# Design review of a minibinder against Alphabaculovirus Ac29

Target, Ac29: MYTSHKKNLNIAQQLYDITQAKRQLTIKQTHYERLKRITKDARELQEIEQQLHQIRMDFLKYSTTMF

Starting binder, 94 residues: SNKKVKKIFKIIASAIKELVKKNAKDSKDIVKALTKAKDAVKDLPDDELAAIVIQLLDDDIWFLETSPDDPEEIEQLAKNLAKTLNKIIKASDD

In silico complex, binder last:
Amino acid sequence: MYTSHKKNLNIAQQLYDITQAKRQLTIKQTHYERLKRITKDARELQEIEQQLHQIRMDFLKYSTTMF
Amino acid sequence: SNKKVKKIFKIIASAIKELVKKNAKDSKDIVKALTKAKDAVKDLPDDELAAIVIQLLDDDIWFLETSPDDPEEIEQLAKNLAKTLNKIIKASDD
Repeated sequence: MYTSHKKNLNIAQQLYDITQAKRQLTIKQTHYERLKRITKDARELQEIEQQLHQIRMDFLKYSTTMF
Repeated sequence: SNKKVKKIFKIIASAIKELVKKNAKDSKDIVKALTKAKDAVKDLPDDELAAIVIQLLDDDIWFLETSPDDPEEIEQLAKNLAKTLNKIIKASDD
């Protein structure tokens, strides 16, 4: 098959990998938001907020060419 | 196959140009542009690439709708989207 066809498949695979990474981050965010709602300890809440912040930073990273 | 890829990229490029032209730092404006691009891609024949691009746009819309309006994060998302688009355009120029 000519290179153009393979390039279309490679582009689709790269985009799919990015969307899967982002979807895993949305799932992880949902879990931490649930933990946040049931957590009373202030120190544990602070750790959960740090995890939520890191998830947002990771989401932004998966939108770059580094990925 | 190259025609469809170029058509999808032109739709996304138009959305990015709109964001740059408006100097978009408001998530609402970016969501509007991405939704418009999503609707345009939906009008193309349903195939694997179009579905993946729709999912990519949905993920970015979700991020903007569920995150605080932080101008730095919004700017970084727009930069990352433009960077991804340029990579896709380069890959499709052959």

The site spanned two helical stretches of Ac29, one running from Lys7 past Ala12, Leu15 and Lys22 to Gln29, the other carrying Arg56, Phe59, Leu60 and Ser63. The starting binder covered them mainly with its third and fourth helices. All structures and binding outcomes here were computed, not measured.

Each variant was made from the running best and compared with it. Substitutions always came in groups, so explanations involving just one are inferences. Residues below belong to the binder unless attributed to the target.

## Helix 3 and the surface around target Lys22 and Phe59

The first variant, Leu49→Gln/Asp60→Pro, was predicted to hurt binding. In helix 3, Leu49 had rested against target Ala12, and Asp60 had formed a salt bridge with target Lys22. The variant could not be placed reliably. Proline removed the charge and probably disturbed the helix, while glutamine made a nonpolar contact site polar.

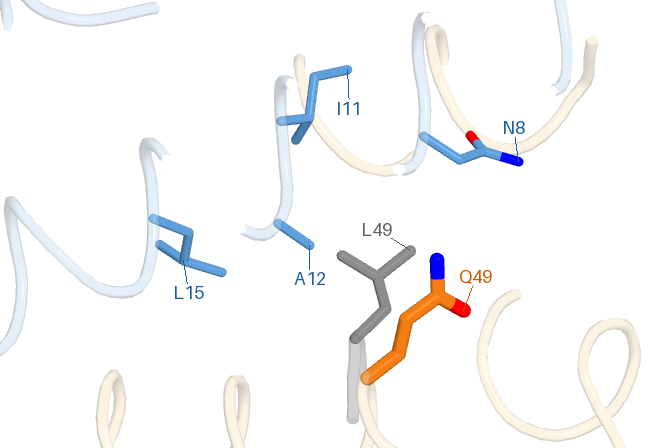
Leu49→Gln near target Asn8, Ile11, Ala12 and Leu15, with the old side chain gray, the new one orange and target residues blue. Each close-up shows one of several predicted models, with close polar atoms joined by dashes; the discussion ignores those that don't recur across predictions.

Modelling Asp59→His/Phe63→Leu suggested poorer binding. Asp59 had lain against target Lys22, and the Phe63 ring against target Arg56, Phe59 and Leu60. No dependable arrangement emerged, but leucine may have covered that broad patch less well, and histidine removed a negative charge beside the lysine.

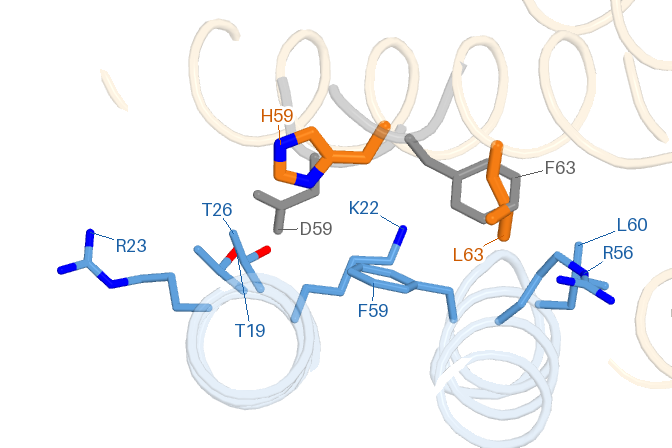
Asp59→His/Phe63→Leu with target Lys22, Arg56, Phe59 and Leu60.

In silico, Ile52→Leu/Phe63→Leu/Pro68→Gly lowered affinity sharply. Besides replacing the ring again, it reshaped the side chain lying among target Ala12, Leu15 and Tyr16, and removed a loop proline that had touched target Arg56. The binding mode was uncertain; altered packing and a looser loop may have compounded each other.

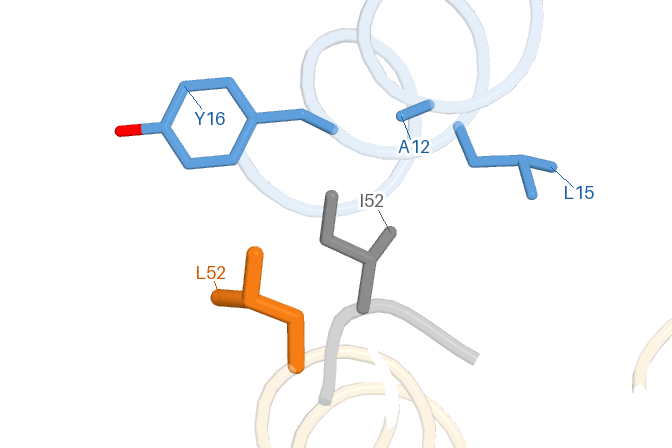
Ile52→Leu, laid onto the earlier design's pose, beside target Ala12, Leu15 and Tyr16.

With Phe63→Ser/Asn80→His, binding was expected to suffer. Serine offered little to replace the ring's nonpolar surface. In helix 4, Asn80 had hydrogen-bonded to the backbone of target Leu60 and touched target Ser63 and Thr64, where histidine may have fitted poorly. The new contacts could not be established.

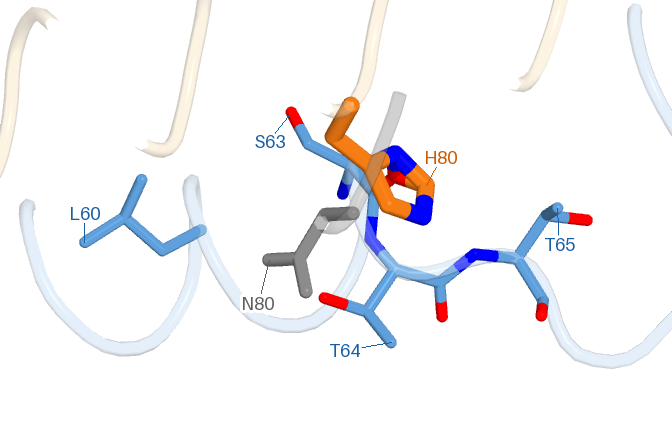
Asn80→His beside target Leu60, Ser63 and Thr64.

The predicted binding of Leu56→Glu/Leu81→Glu was comparable to the running best. Position 56 exchanged packing against target Thr19 for a salt bridge with target Lys22, plausibly an even trade. Leu81 had only grazed target Ser63, and Glu81 found no lasting partner. The pair was not kept.

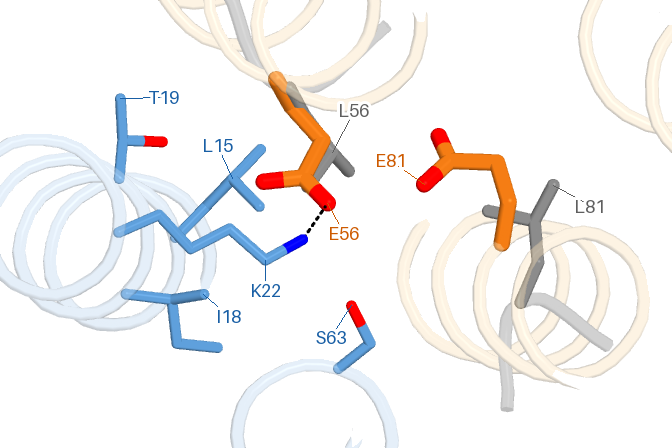
Leu56→Glu/Leu81→Glu with target Thr19, Lys22 and Ser63.

## Helix 4 along target Arg56 to Thr64, and the flanking contacts

Next came Asp59→Asn/Glu73→Met, which left computed binding about the same. Asn59 stayed against target Lys22, reached target Arg23 and hydrogen-bonded to the backbone of target Thr19. Met73 touched target Arg56 and Leu60 but lacked glutamate's salt bridge to the arginine. Contact with target Phe59 passed from Trp62 to Leu77. Gains and losses may have cancelled, and the starting design stayed.

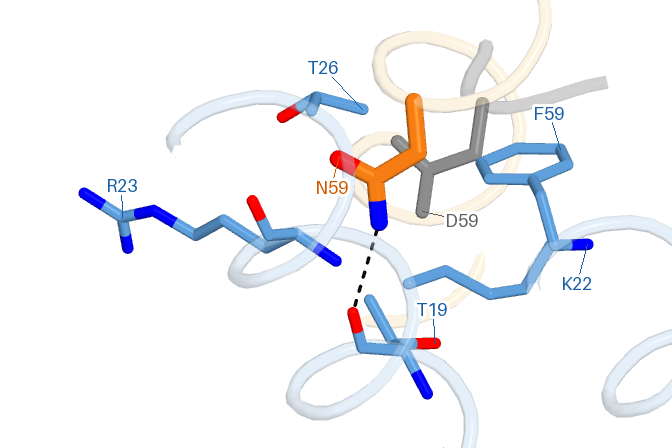
Asp59→Asn beside target Thr19, Lys22 and Arg23.

Evaluation of Asn80→Asp/Ser92→Met pointed to better predicted binding. Asp80 remained against target Ser63 and Thr64, exchanging the hydrogen bond to the backbone of target Leu60 for one to target Thr64. Met92 brushed target Asn8, whereas serine had made no steady contact, and Leu77 gained contact with target Phe59. These modest changes did not reveal which substitution mattered. Both were carried forward.

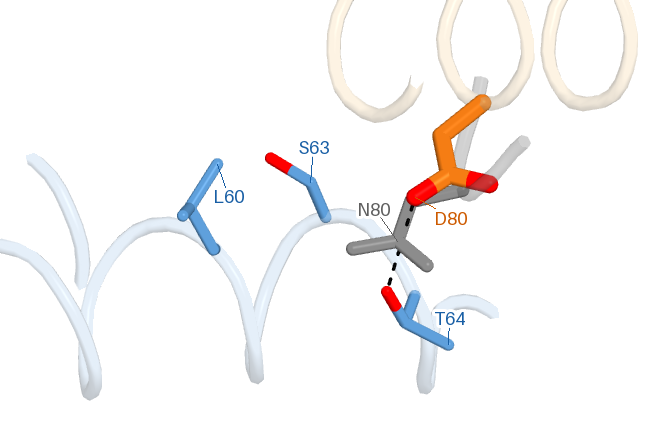
Asn80→Asp with target Leu60, Ser63 and Thr64.

By computation, Glu48→Gln/Glu73→Met reduced affinity. Position 48 touched target Ala12 before and after, while position 73 kept target Leu60 but lost its salt bridge with target Arg56. That loss was a plausible cause, which Asn59 may have offset in the earlier Met73 variant.

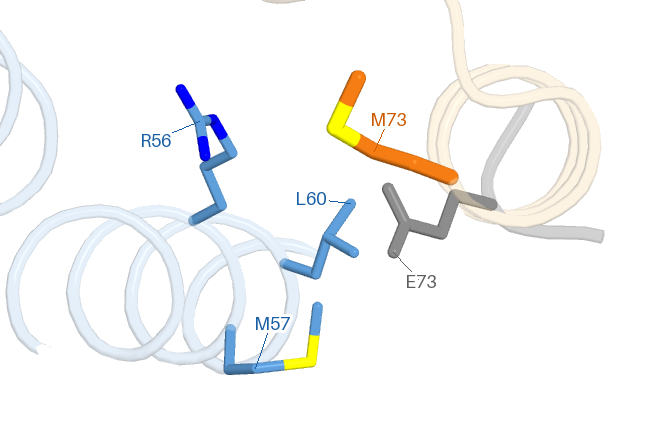
Glu73→Met beside target Arg56, Met57 and Leu60.

A binder carrying Asp47→Trp/Gln55→Glu/Phe63→Glu was expected to bind far more weakly. Loop residue Asp47 had lacked a steady partner, and Gln55 had touched target Thr19. Although the complex was too uncertain to inspect, replacing the ring with a carboxylate beside target Phe59 and Leu60 seemed the likeliest penalty, since burying a charge against nonpolar groups is costly.

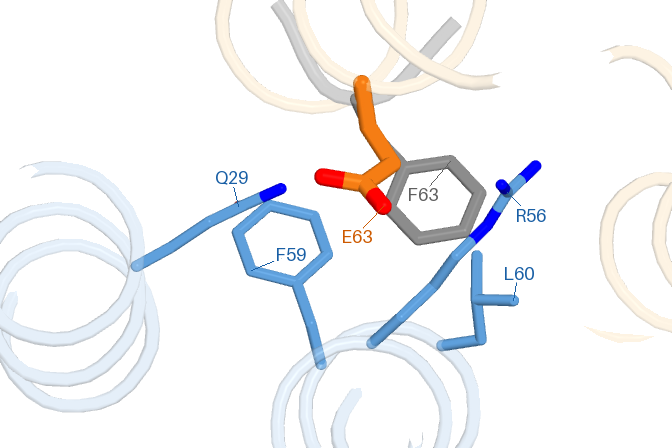
Phe63→Glu among target Gln29, Arg56, Phe59 and Leu60.

Modelled binding for Asp80→Arg/Asp94→Leu fell far below the running best. Asp80 had hydrogen-bonded to target Thr64, and the terminal Asp94 had paired with target Lys7. No reliable placement was found. Removing both acids and adding a long cation probably suited this lysine- and arginine-bearing surface poorly.

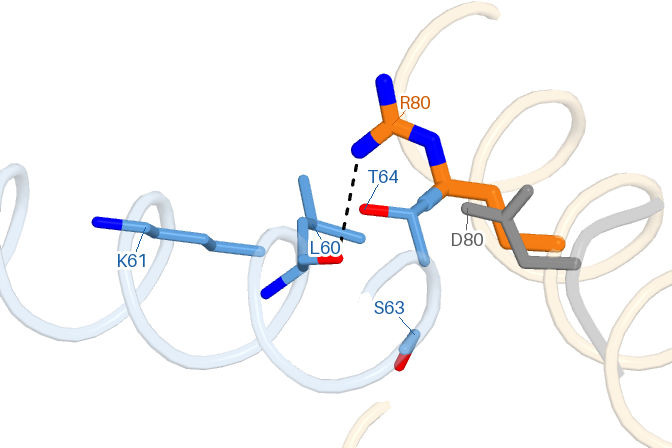
Asp80→Arg near target Leu60, Lys61, Ser63 and Thr64.

The following variant, Leu49→Tyr/Glu73→Leu/Lys87→His, was predicted to hurt binding severely. It put a bulky ring where leucine had met target Ala12, removed the acid paired with target Arg56, and replaced a lysine that had lain against target Phe67 and bonded to its backbone. Without a trustworthy structure, these effects could not be separated.

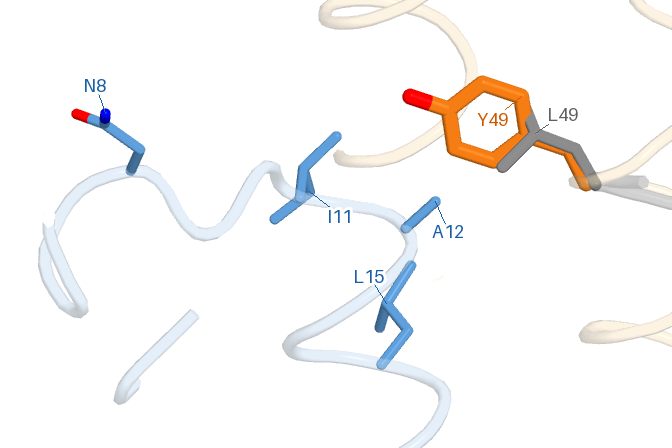
Leu49→Tyr near target Asn8, Ile11, Ala12 and Leu15.

## The central face, from target Ala12 to Thr30

Modelling Asp59→Asn/Asp60→His/Ala91→Lys suggested stronger binding. The binder shifted on the target. Where Asp59 had touched target Lys22 and Phe59, Asn59 hydrogen-bonded to target Thr26 and the backbone of target Lys22, and leaned on target Arg23. His60 gave up the salt bridge with target Lys22 and met target Phe59. Lys91 kept alanine's contact with target Ile11 and reached target Phe67 instead of Lys7.

Elsewhere, Trp62 exchanged packing with target Gln29 for a hydrogen bond to target Thr30, Phe63 left target Leu60 and gained Thr26, and Gln55 lost target Thr19. The benefit may have come from this rearrangement as a whole. All three substitutions joined the running best.

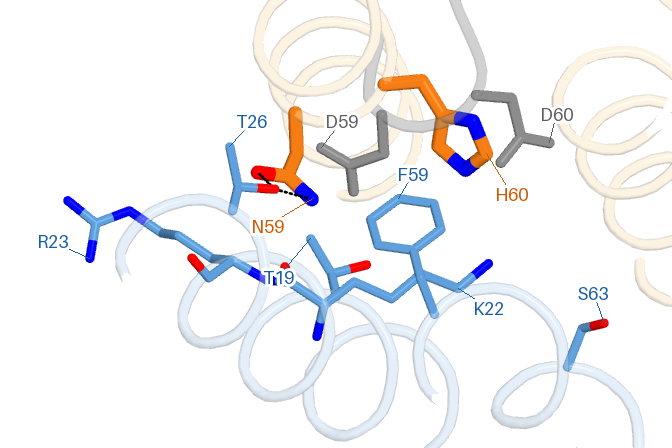
Asp59→Asn/Asp60→His with target Lys22, Arg23, Thr26 and Phe59.

In silico, Thr66→Lys/Asp80→Met greatly lowered affinity. In the shifted complex, Thr66 had hydrogen-bonded to target Gln29, while Asp80 had taken over the salt bridge with target Lys22 and bonded to target Ser63. Methionine could replace neither of aspartate's interactions, a likely cost, though the variant's own geometry remained unresolved.

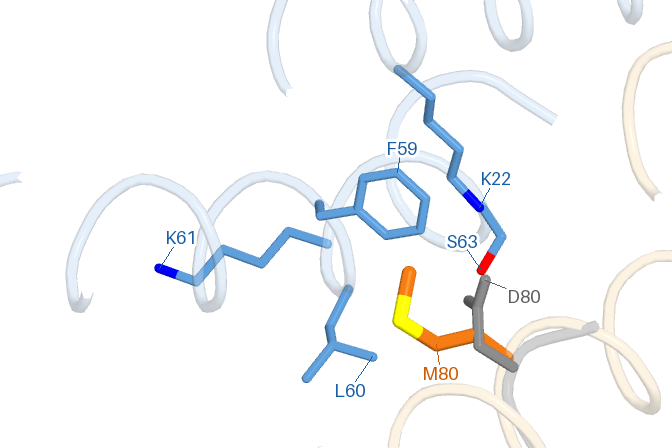
Asp80→Met, laid onto the earlier design's pose, near target Lys22, Leu60 and Ser63.

With Ile52→Asn/Phe63→Met, binding was expected to improve. Asn52 stayed against target Leu15 and Tyr16 and added a hydrogen bond to the backbone of target Ala12. Met63 retained target Thr26, Gln29 and Phe59, including its own backbone's bond to the glutamine, but released target Ile55 and Arg56. Gln55 regained target Thr19, and Asn59 traded its previous hydrogen bonds for one to that threonine's backbone. Flexible, nonpolar methionine apparently suited the shifted site, although the gain could have come from Asn52. Both were kept.

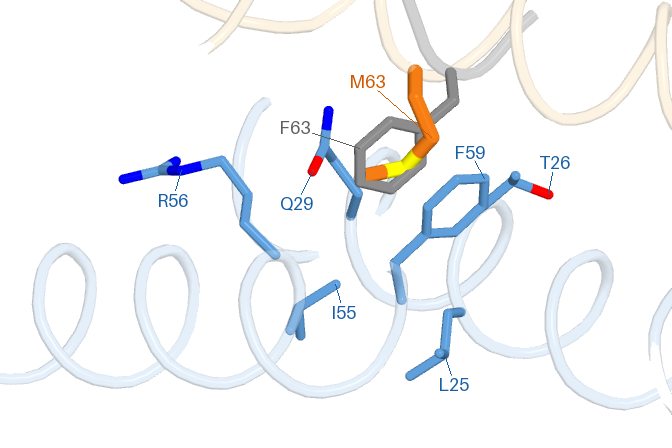
Phe63→Met among target Thr26, Gln29, Ile55, Arg56 and Phe59.

## Packing around target Leu15, Phe59 and Phe67

Predicted binding for Leu77→Phe/Lys83→Arg/Ile88→Val was reduced relative to the running best. Phe77 added target Arg56 and Leu60 to leucine's contact with target Phe59, Val88 still met target Leu15 and Phe67, and position 83 remained peripheral. Met63 lost its backbone bond to target Gln29, but otherwise the contacts did little to explain the decline.

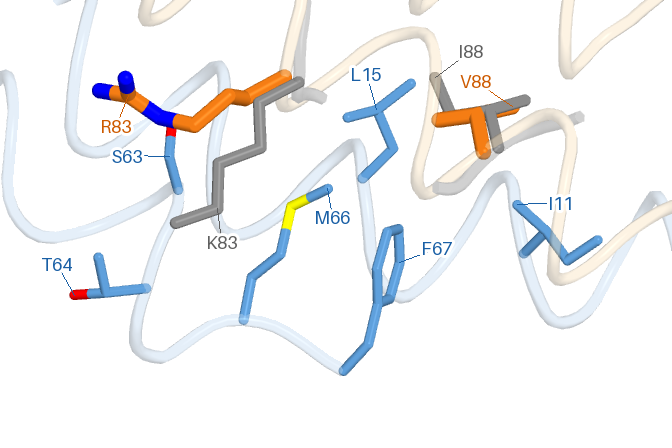
Ile88→Val/Lys83→Arg with target Leu15, Ser63, Thr64 and Phe67.

Then came Glu48→Gly/Glu73→His/Lys87→Phe, which left modelled binding essentially unchanged. Gly48 largely withdrew from target Ala12. His73 touched target Arg56 without a salt bridge, but Asp70 supplied one, perhaps compensating. Phe87 kept target Phe67 while losing lysine's bond to the backbone of target Ser63. Met63, Ile88 and Lys91 also lost interactions, with no evident net cost. The variant was not adopted.

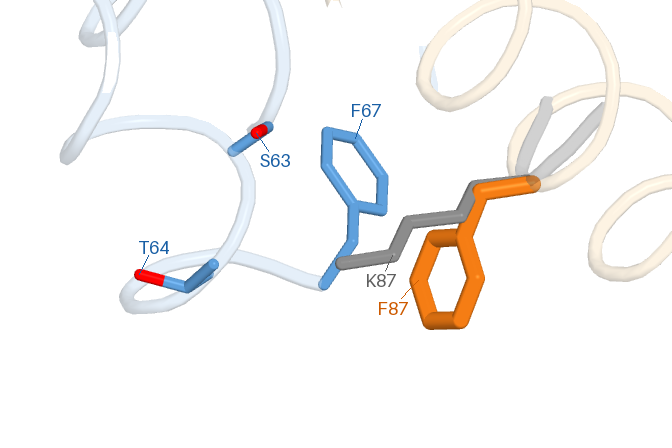
Lys87→Phe beside target Ser63, Thr64 and Phe67.

Calculations on Leu56→Arg/Ile88→Lys/Asp94→Phe suggested much poorer binding. Ile88 had nestled against target Leu15 and Phe67, whereas Leu56 had only skimmed target Leu15, Thr19 and Lys22, and Asp94 target Lys7. No convincing complex resulted. Lysine probably spoiled a nonpolar contact, and arginine may have repelled target Lys22.

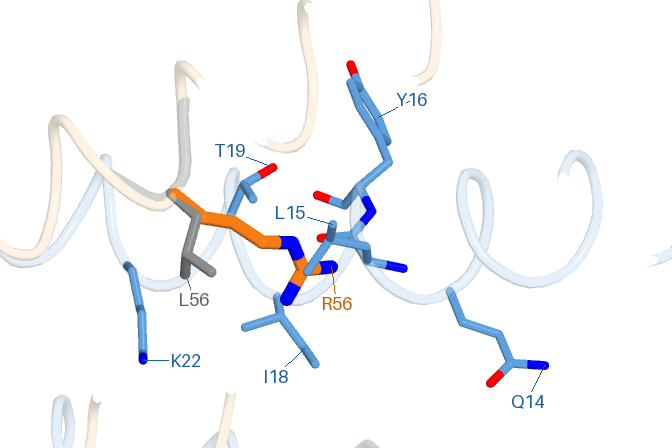
Leu56→Arg, laid onto the earlier design's pose, near target Leu15, Thr19 and Lys22.

By computation, Glu48→Asp/Met63→Ile/Lys83→Pro cut affinity steeply. Glu48 had touched target Ala12, and Met63 target Thr26, Gln29 and Phe59; the new contacts were uncertain. Branched isoleucine may have lacked methionine's reach. Lys83 had scarcely met the target, but proline there could have distorted helix 4.

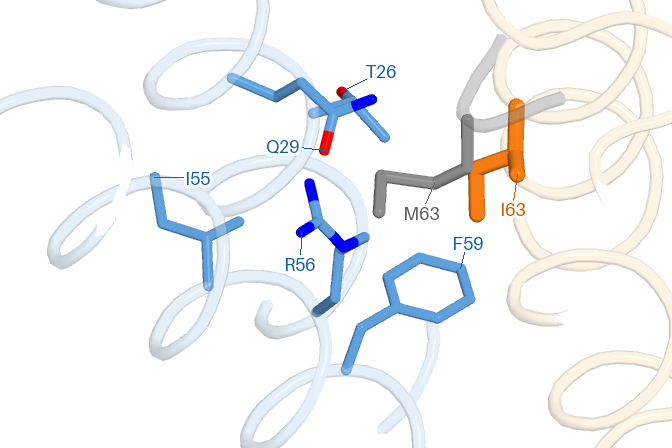
Met63→Ile, laid onto the earlier design's pose, near target Thr26, Gln29 and Phe59.

With Asn59→Phe/Leu77→Gln, binding was expected to be badly compromised. Asn59 had bonded to the backbone of target Thr19 while fitting among target Lys22, Arg23 and Phe59, and Leu77 had rested on that same phenylalanine. The variant had no well-defined placement. A large ring at the polar position and an amide at the nonpolar one plausibly mismatched both.

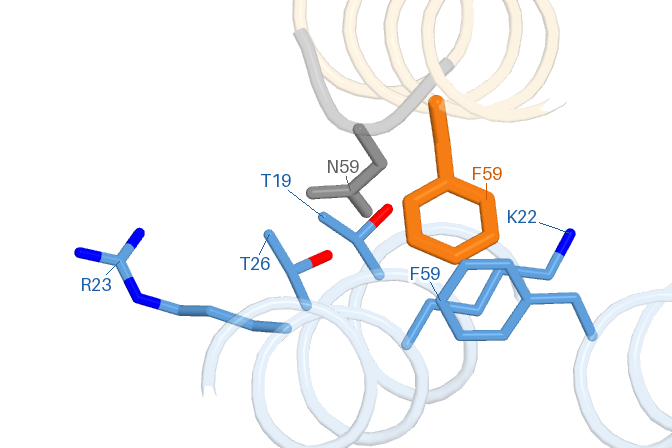
Asn59→Phe among target Thr19, Lys22, Arg23 and Phe59.

## The whole interface

The overall best design carried Ile52→Asn/Asp59→Asn/Asp60→His/Phe63→Met/Asn80→Asp/Ala91→Lys/Ser92→Met. It was predicted to bind far better than the start, with a confidently modelled interface.

Final binder: SNKKVKKIFKIIASAIKELVKKNAKDSKDIVKALTKAKDAVKDLPDDELAANVIQLLDNHIWMLETSPDDPEEIEQLAKDLAKTLNKIIKKMDD

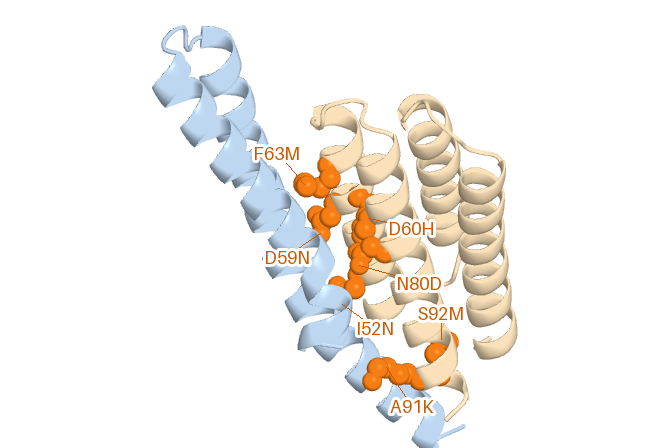
The final complex, with the target pale blue, the binder pale orange and side chains that differ from the start as orange spheres.

Along helix 3, the predictions favored a design with small amides that could bond to the target's backbone: Asn52 at target Ala12 and Asn59 at target Thr19. His60 both hydrogen-bonded to target Lys22 and touched target Phe59, which also received nonpolar packing from Met63 and Leu77. Position 63 appeared to need a sizeable hydrophobic side chain with reach, either methionine or phenylalanine. Variants with leucine, isoleucine, serine or glutamate there all fell back, though always alongside other substitutions. Trp62 engaged target Thr26 and Thr30 but was never varied.

Along helix 4, the predictions favored a short acid at position 80 for target Lys22 and Ser63, and an acid within reach of target Arg56, normally Glu73. Nonpolar Ile88 covered target Leu15 and Phe67, while the long side chains of Lys91 and Met92 met target Ile11.

The predictions argued against combinations that put proline inside either helix, charge at the nonpolar positions 63 and 88, large aromatic rings at 49, 59 or 77, or a bulkier, nonacidic residue at 80.